Mutations in a minibinder against bacterial PurS

A proline at the start of a helix marks the binding site on PurS, a subunit of bacterial phosphoribosylformylglycinamidine synthase. The site continues along the alanine-rich face of that helix and also takes in a loop bearing adjacent leucines, together with a lysine and a glutamate on strands.

Target sequence: MKVTVNVFLKNGVLDPAGKATEHALKSLGFSGVNGVRIGKQIILNLSDNSSDEDIKTMCEELLANTVIEDYEIIKG

Starting sequence of the 75-residue binder: RRRVRFYHLYRILDTFQGALELVLADGKASDEVRDAVGDFNDAFDDFKDAFMAGDDDEDLANEALRRQQDVFDLL

In silico complex, binder last:
């Protein structure tokens, strides 16, 4: 089964890649850009008998740094 | 754990490296920015090589983070 995990920084956490992307957009003339946040989409191909608890454990133990990031799990 | 922390560092630094290509893409970056990006790329390449070989090298991580901060301060 396909499971998508979106991982993104919590509000207020500094995002250097977001800052660099904002700078690049402004350099191209998009002066109205007032912040950029970059996350990761992690696409898992799991066996059909994988549990929701296992998927959550994968996120909490590896896929997200839960001190500074949140995540969402999308099945299908 | 140390390996997980280094995986998170790798992911953050790799994302930053990708965004730096955007900073350089239009040819307008100053020499100072270009030099700082080059220094970051060198430091991150060393960190990445060690990380991929299973070596969680704190000195290489700290150097890459220092170079990231140098670039960030110029932006």

All structures described here, and all gains and losses in binding, are computational estimates rather than measurements. Each trial mutates the best design so far and is compared with it.

Trial 1. Y7I and F72L replace two aromatic residues of the starting binder. Y7, in helix 1, rests on target L62, while F72, in helix 3, lies against target L14, P16 and K19. The variant has higher predicted affinity, and both mutations are carried forward. I7 only grazes L62, and L72 keeps P16 and K19. Target A17 exchanges contact with binder F16 for contact with T15, and binder L75 loses target K19. The smaller side chains may let the helices settle more comfortably, but neither mutation can be credited alone.

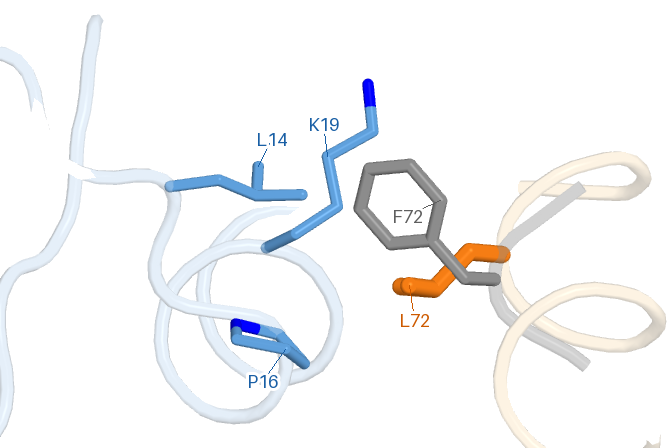
F72L beside target L14, P16 and K19, with the old side chain in gray, the new one in orange and target residues in blue. Each close-up shows one of several predicted models, with close polar atoms joined by dashes; only those that persist from model to model count as bonds in the text.

Trial 2. V23S changes a helix 1 valine that contacts target A20 and H23, and K28D reverses the charge of a loop lysine that brushes target S27. When the pair is modeled, the complex is strongly destabilized. No reliable pose emerges. Loss of nonpolar contact at position 23 is a plausible cause, although the charge reversal may contribute.

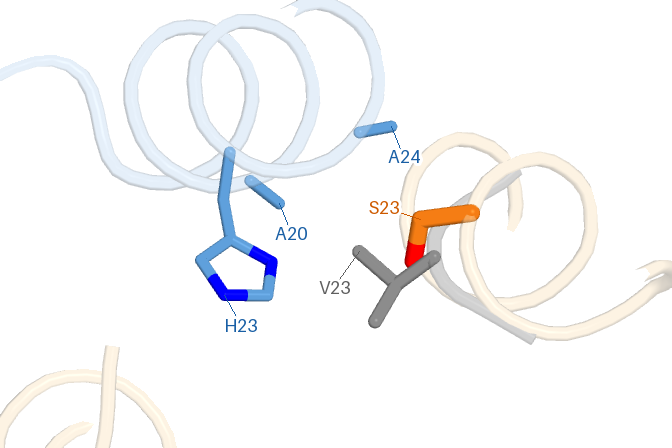
V23S with target A20, H23 and A24.

Trial 3. A19I enlarges a helix 1 alanine that sits against target A17. The predicted effect on this binder is a large drop in affinity. The variant cannot be placed on the target with confidence. Facing alanines allow helices to approach closely, and a branched side chain probably does not fit the gap.

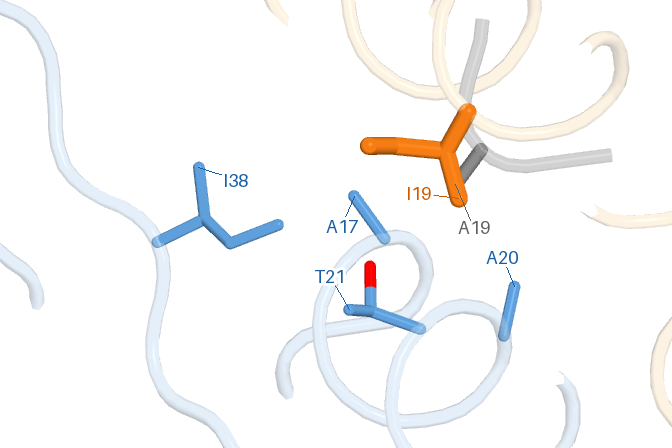
A19I with target A17, A20, T21 and I38.

Trial 4. F16W puts a larger ring in helix 1, where phenylalanine contacts target P16 and A20. This mutation is predicted to weaken binding. W16 reaches the same residues, but binder T15 loses target A17, suggesting that the indole nudges the neighboring surfaces apart.

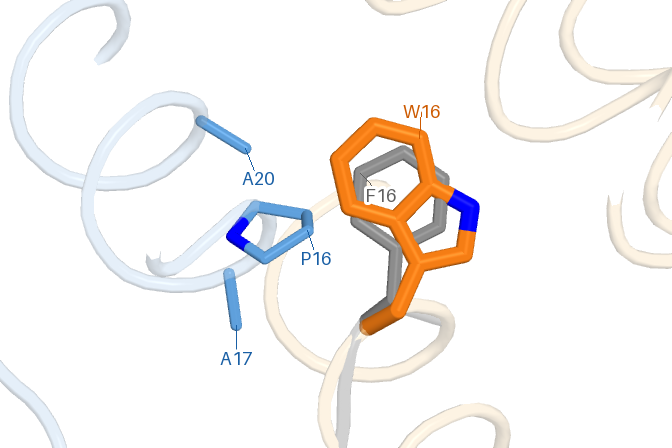
F16W with target P16, A17 and A20.

Trial 5. L72A shortens the helix 3 leucine that lies on target P16 and K19. It would seem from the model that this leaves affinity lower. The bound arrangement is uncertain, but a methyl group is probably too short to cover the proline ring and the nonpolar stem of the lysine.

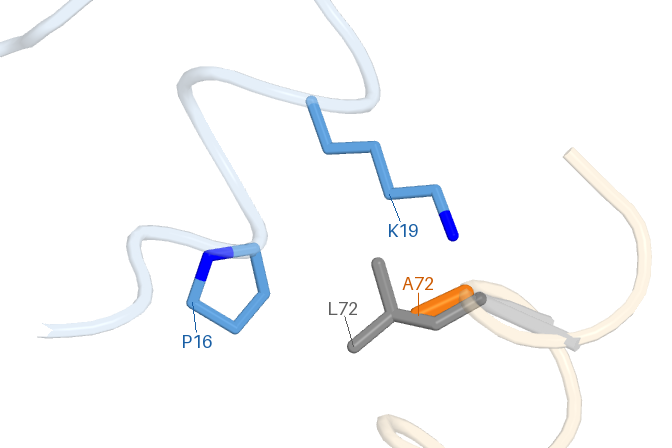
L72A with target P16 and K19.

Trial 6. F16I removes the ring that meets target P16 and A20, and L75S replaces the binder's terminal leucine, which contacts target A20 and H23. The variant's computed affinity is far below that of the best design so far. No dependable pose is found. Both mutations remove nonpolar surface near target A20, so either or both could be responsible.

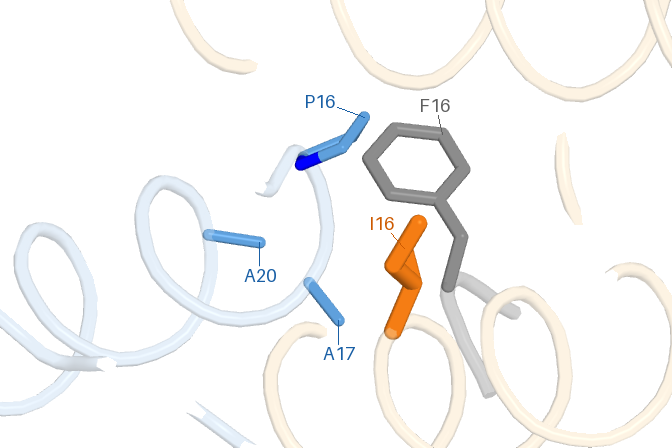
F16I with target P16, A17 and A20.

Trial 7. V23M and L75N alter two binder residues that share target A20 and H23 as partners. When they are modeled together, the complex is greatly destabilized. The new contacts cannot be assigned with confidence. Methionine may be too long for its space, and asparagine too polar to stand in for leucine.

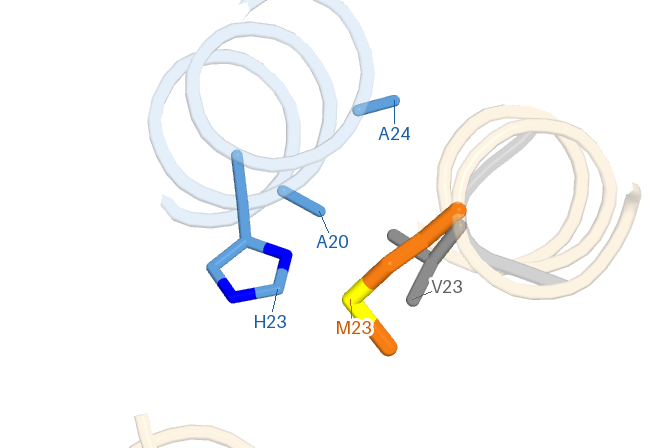
V23M with target A20, H23 and A24.

Trial 8. Q68F replaces a helix 3 glutamine resting on target P16, while L75R puts a charge where leucine meets target A20 and H23. Their expected effect is to lower affinity sharply. The model gives no trustworthy placement. Crowding at the proline and the cost of partly burying an arginine are both possible reasons.

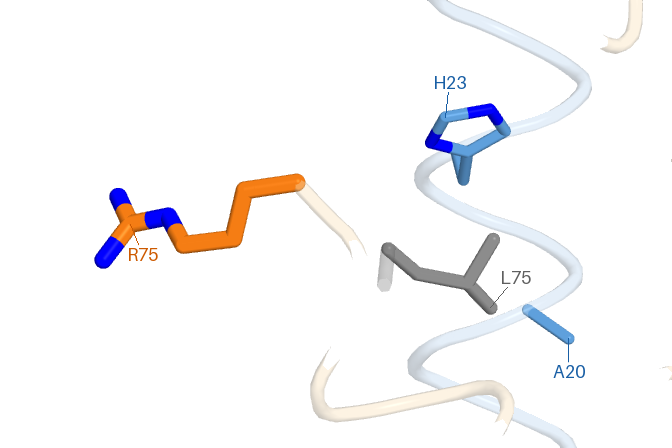
L75R with target A20 and H23, the variant superimposed on the earlier design's pose.

Trial 9. D26T changes a helix 1 aspartate that hydrogen-bonds to target S27. This mutation strengthens predicted binding and is carried forward. T26 lies against target A24 and L28, binder K28 settles onto target S27, and binder V23 loses target H23. Neutral threonine, with its methyl group, probably suits this largely nonpolar patch better than a carboxylate does.

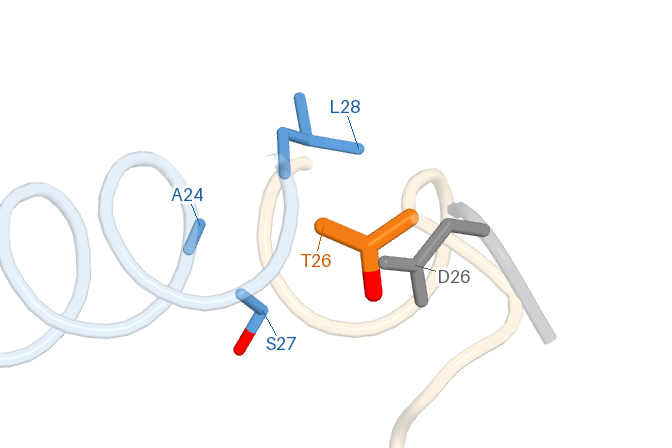
D26T with target A24, S27 and L28.

Trial 10. R11S is combined with L72I. Binder R11, in helix 1, runs alongside target K40, hydrogen-bonds to the backbone of target L63 and forms a salt bridge with target E69; L72 contacts target P16 and K19. The pair appears to leave predicted affinity lower. I72 keeps the same partners and binder I7 closes onto target L62, but S11 merely skims K40, and binder T15 loses its hydrogen bond to that lysine. The missing polar interactions are the likelier cause, though R11S is not tested alone.

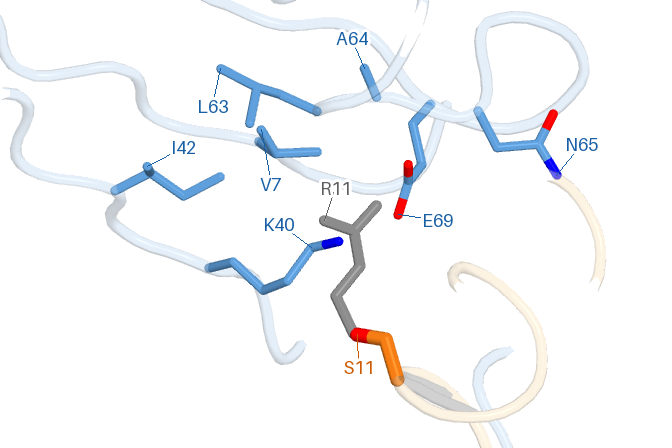
R11S with nearby target residues, including K40, L63, N65 and E69.

Trial 11. I12D replaces a helix 1 isoleucine in marginal contact with target I68, and V33L lengthens a helix 2 valine that has no consistent target partner. The variant has higher computed affinity, and both mutations are carried forward. D12 lies near the like charge of target E69, and L33 only brushes target H23, so their own contacts do not explain the gain. Binder I7 and L75 gain contact with target L62 and K19, respectively, which may reflect a better overall seating.

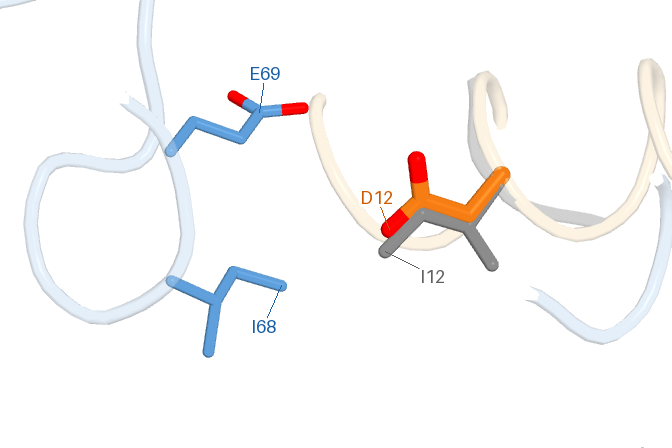
I12D with target I68 and E69.

Trial 12. T15I and F16H change neighbors in helix 1, where T15 hydrogen-bonds to target K40 and F16 covers target P16. When both are modeled, the complex is much less stable. I15 still touches K40 but cannot hydrogen-bond through its side chain. H16 contacts P16 and hydrogen-bonds to its backbone, and binder D12 gains a salt bridge with K40. These additions apparently fail to repay the loss of the threonine hydroxyl, the nonpolar ring, or both.

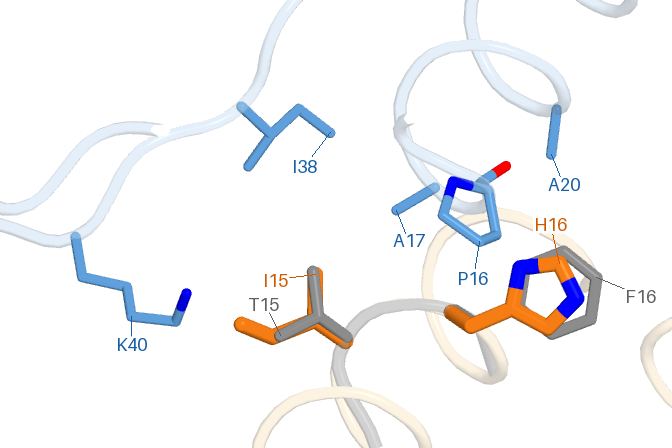
T15I and F16H with target P16, A17, A20, I38 and K40.

Trial 13. R11Y replaces the arginine that engages target K40, L63 and E69, and L33Y replaces the leucine at the edge of target H23. For this binder, the result is a steep fall in predicted affinity. Neither tyrosine holds a steady contact, and the hydrogen bond from binder T15 to K40 disappears. Binder H8 and V23 gain target A64 and H23, respectively, and binder K28 trades packing against target S27 for a bond to its backbone. These adjustments probably cannot replace the arginine's network.

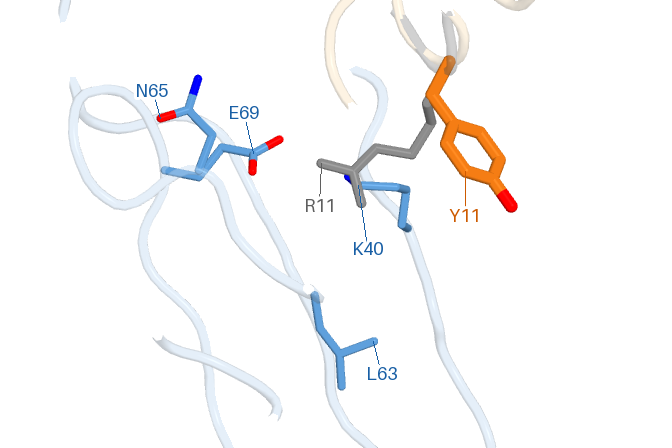
R11Y with target K40, L63, N65 and E69.

Trial 14. I7F enlarges the residue lying on target L62, and R11L puts a nonpolar side chain where arginine meets target K40, L63 and E69. Together the mutations are expected to weaken binding. F7 retains L62, whereas L11 scarcely reaches K40, and binder T15 again loses its hydrogen bond. That bond is absent from all three variants lacking R11, suggesting that the arginine also helps align T15 with K40.

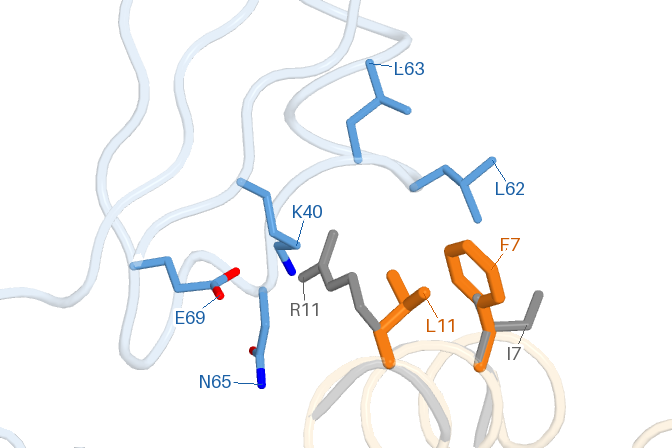
R11L and I7F with target K40, L62, L63, N65 and E69.

Trial 15. F16Y adds a hydroxyl to the ring on target P16, and A19L enlarges the alanine facing target A17. It would seem that these leave modeled affinity far lower. Both keep their partners, with Y16 also reaching target A17 and L19 reaching target I38, while binder K28 loses target S27. Added contacts need not mean a better fit: as inferred for A19I, bulk at position 19 may wedge the helices apart, although burying the hydroxyl could also be costly.

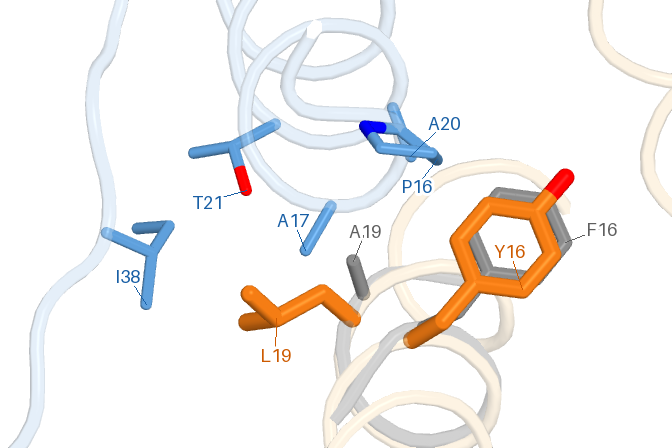
A19L and F16Y with target P16, A17, A20, T21 and I38.

Trial 16. L75H changes the terminal leucine, which now spans target K19, A20 and H23. The variant's predicted affinity is much lower. H75 retains only H23, and binder L72 loses K19, although binder L33 gains firmer contact with H23. This single mutation shows that position 75 matters in the model, probably because a polar ring covers the patch less well than leucine.

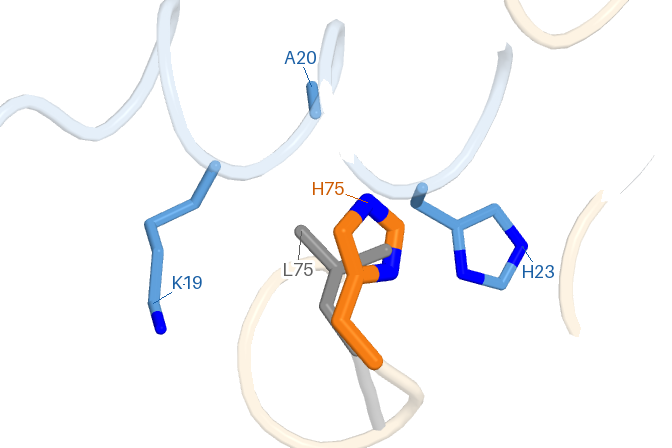
L75H with target K19, A20 and H23.

The best design overall is the variant from trial 11, carrying Y7I, I12D, D26T, V33L and F72L. Its predicted binding is far stronger than that of the start, and its interface is modeled with confidence.

Final sequence: RRRVRFIHLYRDLDTFQGALELVLATGKASDELRDAVGDFNDAFDDFKDAFMAGDDDEDLANEALRRQQDVLDLL

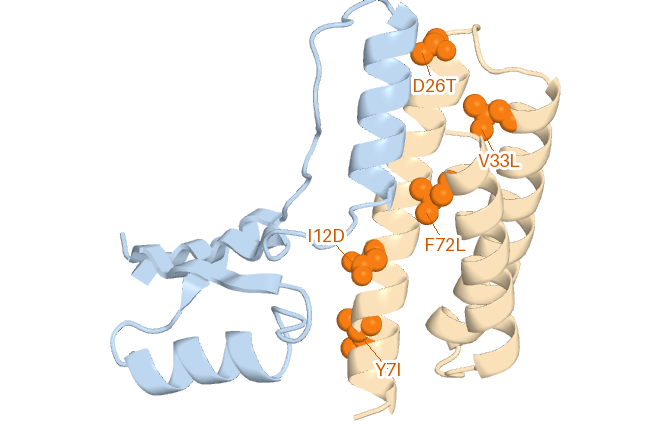
The whole final complex, with the target in pale blue, the binder in pale orange and side chains that differ from the start as orange spheres.

Along the target helix, the predictions favor closely sized, mostly nonpolar binder side chains: phenylalanine at 16 and leucine at 72 around target P16, alanine at 19 opposite target A17, leucine at 75 across target K19, A20 and H23, and threonine rather than aspartate at 26 beside target A24, S27 and L28. Binder V23, K28 and Q68 complete this surface, though they are changed only in pairs.

At the target's strands and loop, the predictions favor arginine at binder position 11, bonding to target E69 and the L63 backbone, and threonine at 15, bonding to target K40; this evidence also comes from paired mutations. Binder I7 and the unvaried V4 and H8 engage target L62. The predictions argue against added bulk at 19, a larger or more polar ring at 16, truncation at 72, polar or charged residues at 75, and giving up the arginine at 11.